# Mutations at a nanobody interface with a FadR/GntR regulator

An arginine on a helix, just ahead of a short glycine-isoleucine-glycine loop, is the landmark of the site examined here. It belongs to the target, a FadR/GntR family transcriptional regulator from Ruegeria haliotis, possibly represented by only one domain. All structures and all effects on binding were computed, and none was measured.

Target sequence: MPENFQSKEQLEDAANSLQVLPSGSTSRDVLDALSEMIEAEGLRIGDRLPPEVAIARQLGIGRAKVREALTSWQSMGIVVRNKKAGTRLAA

Starting nanobody (VHH) sequence: QVQLQESGGGLVQPGGSLRLSCAASGSSVSSYTLGWYRQPPGKQREWVATIEKGGSILYADSVKGRFAISRDNAKNTVYLQMNDLKPEDTAVYYCNAHDDDDSSWGQGTQVTVSS

Computed backbone of the complex, before any changes:
Amino acid sequence: MPENFQSKEQLEDAANSLQVLPSGSTSRDVLDALSEMIEAEGLRIGDRLPPEVAIARQLGIGRAKVREALTSWQSMGIVVRNKKAGTRLAA
Amino acid sequence: QVQLQESGGGLVQPGGSLRLSCAASGSSVSSYTLGWYRQPPGKQREWVATIEKGGSILYADSVKGRFAISRDNAKNTVYLQMNDLKPEDTAVYYCNAHDDDDSSWGQGTQVTVSS
Repeated sequence: MPENFQSKEQLEDAANSLQVLPSGSTSRDVLDALSEMIEAEGLRIGDRLPPEVAIARQLGIGRAKVREALTSWQSMGIVVRNKKAGTRLAA
Repeated sequence: QVQLQESGGGLVQPGGSLRLSCAASGSSVSSYTLGWYRQPPGKQREWVATIEKGGSILYADSVKGRFAISRDNAKNTVYLQMNDLKPEDTAVYYCNAHDDDDSSWGQGTQVTVSS
């Protein structure tokens, strides 16, 4: 899959579209919020998602729940994760 | 479980200052990542500032240089100093505390910046 280039500013702008989650939110709620961001920002296969810390901050939740959600998507082939290249949309 | 209560909101002219407080009970603020968020009229709640459990501080670009988040562990309180206020800062301001799994919100305090 081609890897698209996105600036740090573009990733931060995408994170800004994430809606704050209510108390008691689950990893499924994180995935729903990420899906809404992907649609709203027009992200395509190969595009980077915002870093875990930025997602957690914008959603108002802890990083562990974000990591759990992204790991679930990775196991389903929806994202690919690379320590250097970050998390990219794969399907 | 931590309970949060905001205070310090009010009506202020453009260019003015306010200091918001968020009093915590039930747990120490030192155990959480602490943040301020705001909901402008007719808009969704948005992130403003964070002080992480380890002490790192971050701000939204729109408030950098004007707002300062701090905490006082002895008083179990988080603060947001807001300077050079603008009409676009008008919002209900919410305090948030979260750890790995859970988050807690206050009920909010209204800030209105109007001439």

Numbering runs sequentially along each chain and follows no antibody scheme. In the starting model, the binder's framework W47 lay against the landmark arginine, R57, while Y37 hydrogen-bonded to its backbone. Binder Y37, R45 and W105 gathered around target V20, and CDR3 ran along the target from G60 to K65. Each design was made from the best design so far and compared with it.

## CDR3 along the target loop

The first design carried D100Q, replacing a CDR3 aspartate that rested against target A64. Predicted affinity was essentially unchanged, and the mutation was not kept. Q100 formed a backbone-to-backbone hydrogen bond with A64, while binder D101 lost its hydrogen bond to target K65. The charge at position 100 appeared dispensable in this setting.

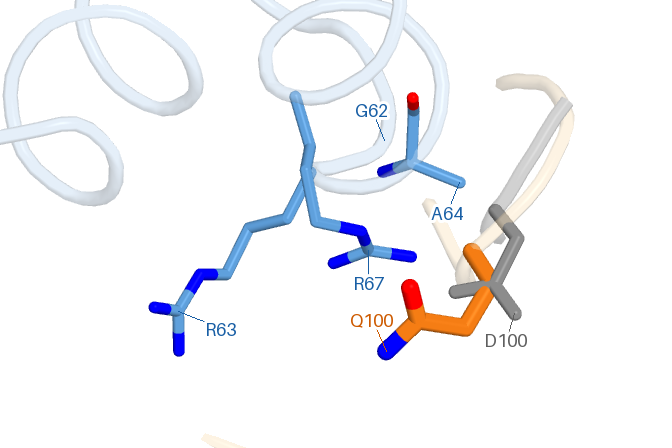
D100Q near target G62, R63, A64 and R67, with the old side chain in gray, the new one in orange and target residues in blue. These views use one predicted model apiece and draw its polar contacts as dashes; a bond that most other predictions lack is treated as absent in the text.

D99Q altered the neighboring aspartate, whose backbone was hydrogen-bonded to that of target G62. The predicted effect was neutral, so the starting design stayed. Q99 only grazed G62 and R63, but binder N96 and D100 gained hydrogen bonds to the backbones of target G60 and A64, respectively. These gains may have offset the lost contacts.

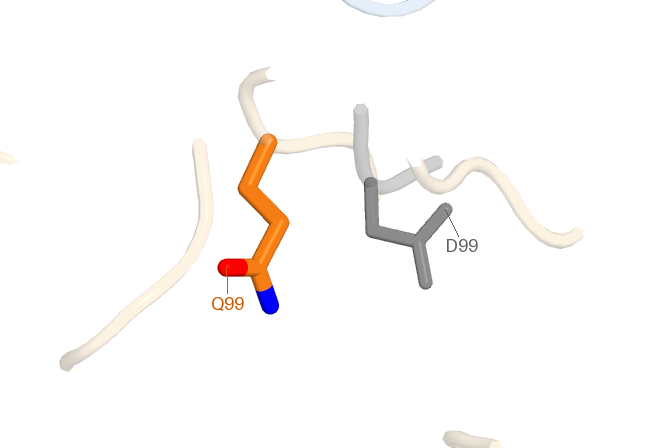
D99Q, with no target residue near enough to be drawn.

D100W put tryptophan in place of the aspartate lying against target A64. This design underperformed in silico. It could not be placed reliably on the target, so any explanation is tentative, but the large, rigid ring may have been difficult to accommodate.

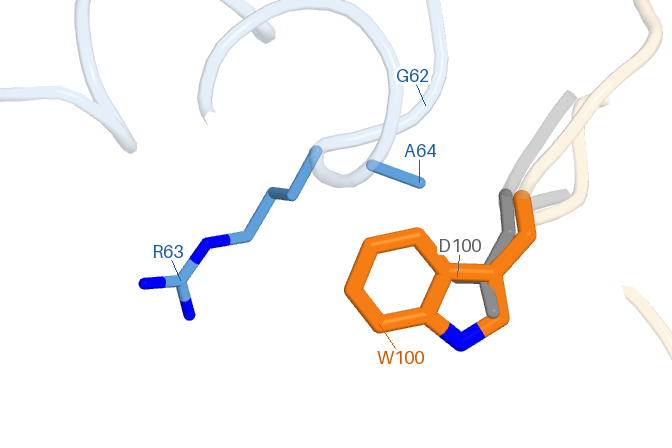
D100W beside target G62, R63 and A64.

D100E lengthened the same A64-facing side chain while preserving its charge. Predicted affinity held roughly level, and aspartate was retained. E100 formed a salt bridge with target R67 and main-chain hydrogen bonds with R63 and A64. Binder Q44 and D101, however, lost their hydrogen bonds to target Q19 and K65, which perhaps cancelled the benefit.

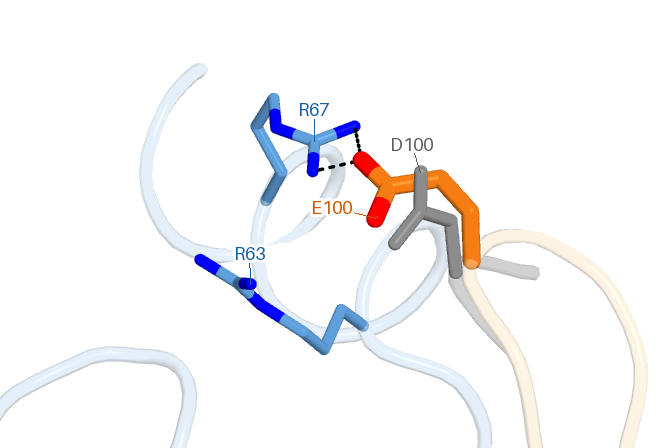
D100E with target R63 and R67, the old binder superimposed on the new pose.

D100L was paired with S103G, changing both the residue against target A64 and a serine that had a backbone hydrogen bond with target S23. The pair made no appreciable difference in silico and was set aside. L100 bonded to A64 through its backbone, G103 skimmed S23 and G60, and binder D102 gained a salt bridge with target K65. Glutamine, glutamate and leucine had all made the backbone bond to A64, suggesting that it depended little on their chemistry.

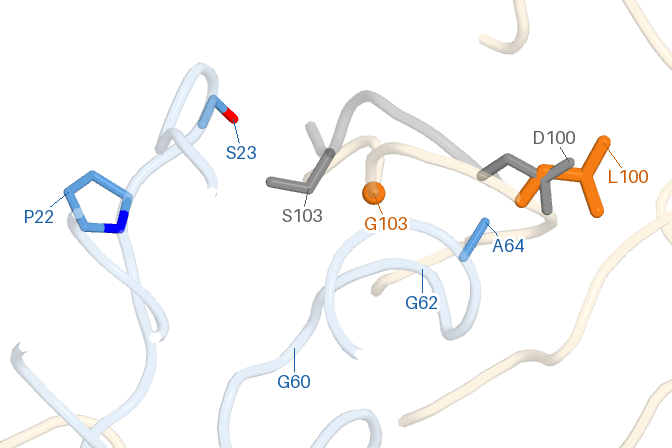
D100L and S103G among target P22, S23, G60, G62 and A64.

H98I and D102H came together. Binder H98 had lain against target G60 and I61 and hydrogen-bonded to the I61 backbone, whereas D102 had no persistent contact. Predicted affinity increased, making this the best design so far. I98 still covered G60 and I61, without the hydrogen bond, and H102 made no steady contact. Binder D101 and S103 also lost their bonds to target K65 and S23. A branched hydrocarbon plausibly suited this nonpolar stretch of loop, although the contribution of each mutation was not separated.

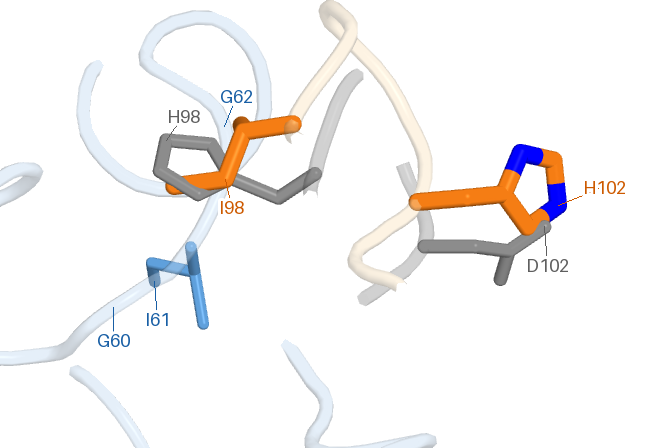
H98I and D102H, shown with target G60, I61 and G62.

## The edges of the interface in CDR2 and CDR3

On this new background, E52M replaced a CDR2 glutamate that brushed target V53, and S103A replaced a serine now only lightly touching target S23 and G60. The predicted effect was negative. M52 remained at the fringe of V53, A103 grazed G60 and I61, and binder L58 settled against target R57. These contacts did not explain the decline, though removing an acid near a basic surface may have contributed.

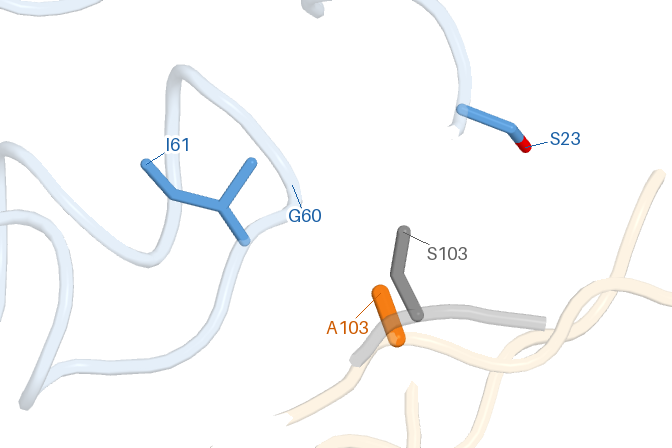
S103A near target S23, G60 and I61.

D100M and S103L introduced longer hydrophobic side chains at the position against target A64 and the one skimming S23 and G60. Predicted affinity decreased sharply, and no dependable binding pose emerged. Because leucine had earlier been tolerated at position 100, crowding by L103 was a reasonable suspicion, but neither mutation was tested alone.

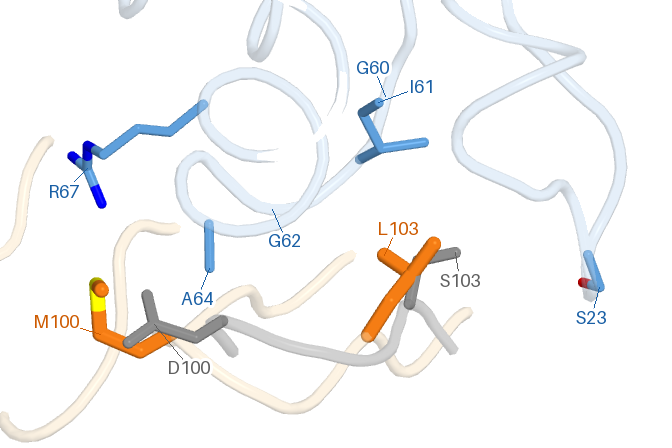
D100M and S103L with target S23, G60, I61, G62, A64 and R67.

## CDR1 and CDR2 facing the basic surface

T33D changed a CDR1 threonine with no lasting target contact, and the accompanying L58Q changed a CDR2 leucine at the margin of target R57. The design outperformed its parent in silico, and both mutations were carried forward. D33 lightly touched target V53 and R63, while binder Q58 lightly touched target E12 and R57. Elsewhere, binder T50 came to rest on R57 and the D99 backbone bonded to that of R63, although binder D61 approached the like-charged target D13. An acid near R63 and a polar residue near R57 may have helped seat the binder, but the gain belonged to the pair.

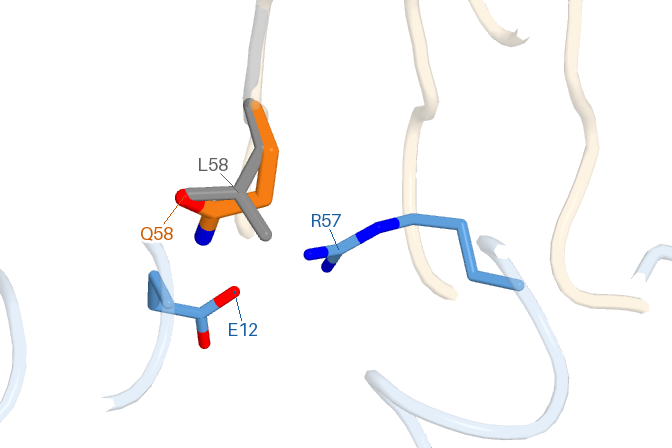
L58Q with target E12 and R57, the old binder overlaid on the new pose.

## Contacts around target R57 and R63

D99P placed proline at the binder position now joined, backbone to backbone, to target R63. Predicted affinity decreased. P99 made only glancing contact with G62 and R63, binder I98 came away from G60 and I61, and D100 lost a salt bridge that it had by then formed with target R67. Proline restricts the main chain and lacks an amide hydrogen, so it probably disturbed the fit of this whole CDR3 segment.

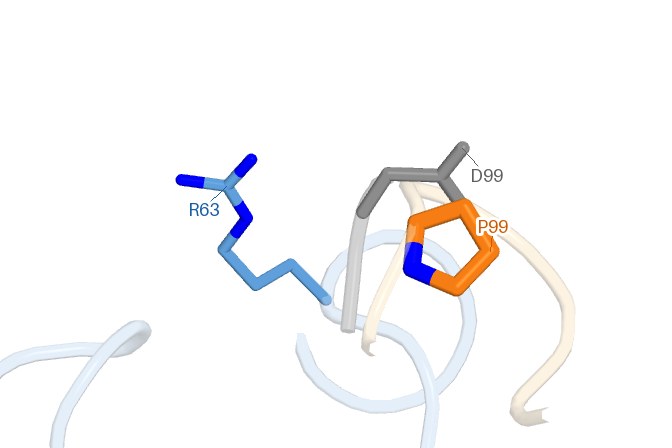
D99P next to target R63.

D33S and Q58D removed the binder's acid at the edge of target V53 and R63 and introduced one in place of the glutamine near E12 and R57. Together they underperformed in silico. D58 lay against R57 and formed a salt bridge with it, but S33 had no stable contact, and both the T50 contact with R57 and the D99 bond to R63 disappeared. The new ion pair apparently did not make up for these losses.

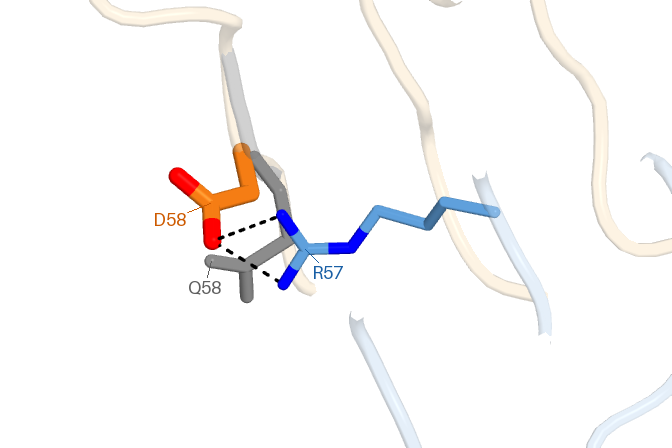
Q58D and target R57, with the old binder laid over the new pose.

E52R reversed the charge of the binder residue bordering target V53, while I98P replaced the isoleucine covering G60 and I61. Their combined predicted effect was negative. R52 sat close to the similarly charged target R57, and P98 stayed against I61 alone. The T50 contact and the D99 backbone bond were again lost. Charge repulsion and poorer coverage of the loop were both plausible causes.

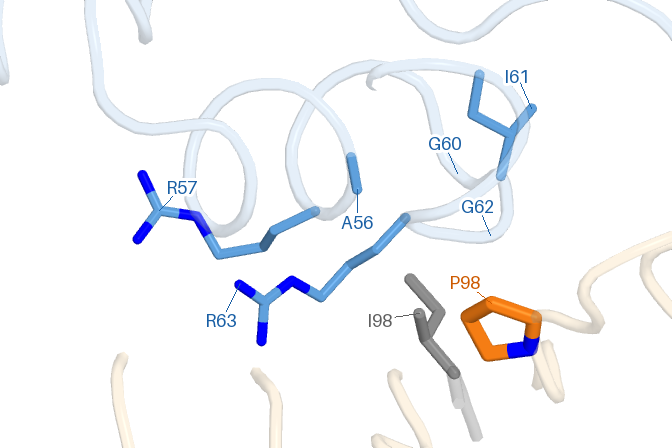
I98P among target A56, R57, G60, I61, G62 and R63.

D99Y exchanged the aspartate bonded to the backbone of target R63 for an aromatic residue. It underperformed the best design so far in silico. Y99 found no consistent contact, and binder S103 and W105 lost their contacts with target I61 and G60, respectively. The ring seemed to offer nothing in return for unsettling the nearby interface.

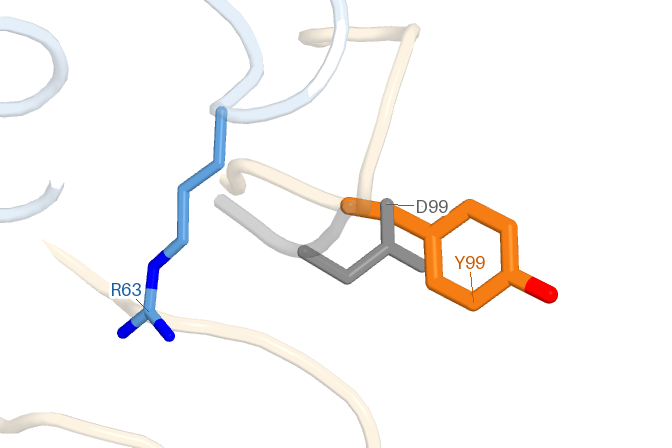
D99Y beside target R63.

D99K replaced that same R63-bonded aspartate, together with D101L at a residue that just reached target G62 and A64. Predicted affinity fell. L101 nestled against A64 and K65, and binder E52 gained a salt bridge with R63. However, K99 had no steady partner, binder I98 left G60, and D100 lost its own backbone bond to R63. Lysine may have been unwelcome beside this basic region, although its effect was not isolated.

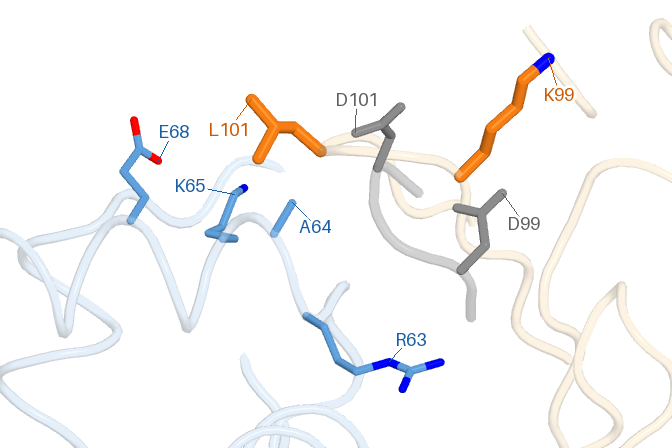
D99K and D101L with target R63, A64, K65 and E68.

I98S, made alone, substituted a small polar side chain for the isoleucine lying across target G60 and I61. The predicted effect was negative. S98 scarcely reached I61, and the neighboring D99 lost its backbone bond to R63. This supported the inference that hydrophobic bulk at position 98 helped hold CDR3 against the loop.

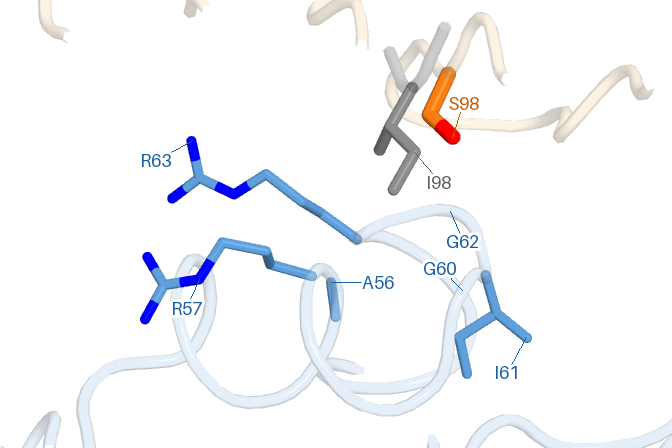
I98S with target A56, R57, G60, I61, G62 and R63.

D33W and T50I replaced the binder aspartate near target V53 and R63 and the threonine resting on R57. This design underperformed by a wide margin in silico. W33 spread across target V53, A56, R57 and R63, I50 stayed against R57, and binder Q58 gained a hydrogen bond to it. Yet both D99 and D100 lost their backbone bonds to R63. The added bulk may have displaced CDR3, and the acid near R63 was also gone.

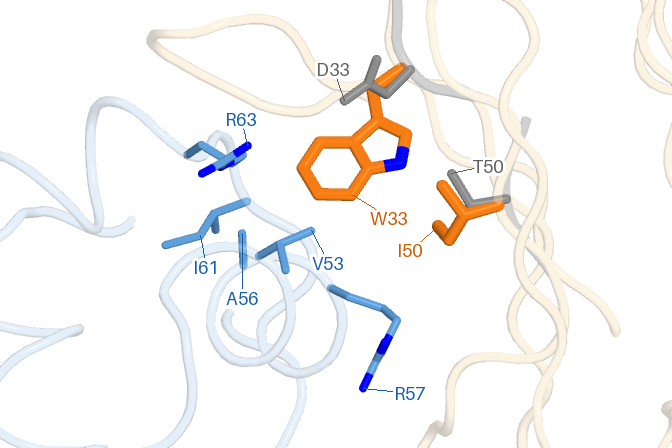
D33W and T50I with target V53, A56, R57, I61 and R63, the old binder superimposed on the new pose.

T50Q gave the binder position resting on target R57 a longer polar side chain. Predicted affinity increased, and the mutation was kept. Q50 maintained the contact with R57, while binder E52 settled against target V53 and D100 gained a salt bridge with R63. Glutamine may have fitted better alongside the long arginine side chain, allowing the surrounding loops to close in.

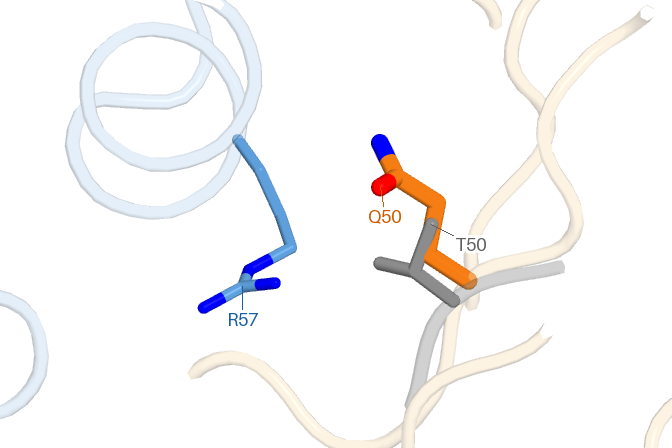
T50Q against target R57.

## The assembled interface

The T50Q design was the best overall. It combined T33D, T50Q, L58Q, H98I and D102H, far outperformed the starting nanobody in silico, and had a confidently predicted interface.

Final sequence: QVQLQESGGGLVQPGGSLRLSCAASGSSVSSYDLGWYRQPPGKQREWVAQIEKGGSIQYADSVKGRFAISRDNAKNTVYLQMNDLKPEDTAVYYCNAIDDDHSSWGQGTQVTVSS

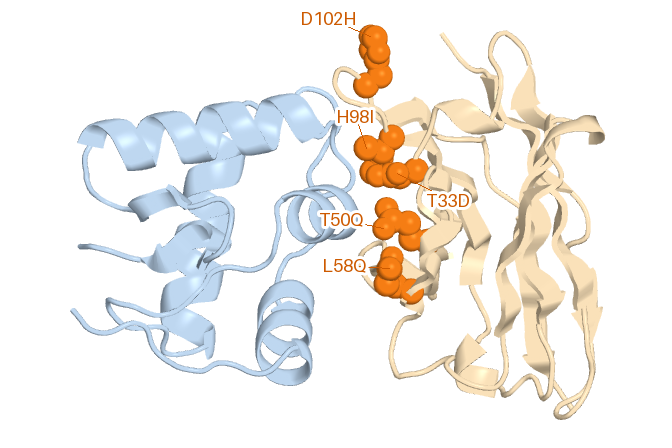
The whole final complex, with the target in pale blue, the binder in pale orange and side chains that differ from the start as orange spheres.

## What the predictions favor at this site

The predictions favored a nonpolar contact on the target loop, with acidic and polar residues around it. Binder position 98 was best served by isoleucine over target G60 and I61. Beside it, the backbones of D99 and D100 bonded to target R63, and that of D100 also to A64. Once established, the D99 bond was lost in every design that underperformed. Binder D33 formed a salt bridge with R63, and D100 paired with both R63 and R67, although the acid at position 100 had been replaceable in the starting design.

Against target R57, glutamine was favored at binder position 50, alongside W47 and with a neutral glutamine at 58. Binder E52 lay against target V53, and a small serine at 103 fitted against G60 and I61. Framework Y37, R45 and W105 enclosed target V20, and Q44 bonded to Q19, but these positions were never varied. Like charges remained between binder K53 and target R63, and between binder D61 and target D13.

The predictions argued against serine at binder position 98, proline or tyrosine at 99, and tryptophan at 100. Less certainly, since these changes came in pairs, they disfavored proline at 98, positive charge at 52 or 99, loss of the acid at 33 or 52, and large hydrophobic residues at 33 or 103. New salt bridges or broader packing brought no predicted gain when they came at the expense of CDR3's backbone bonds to R63.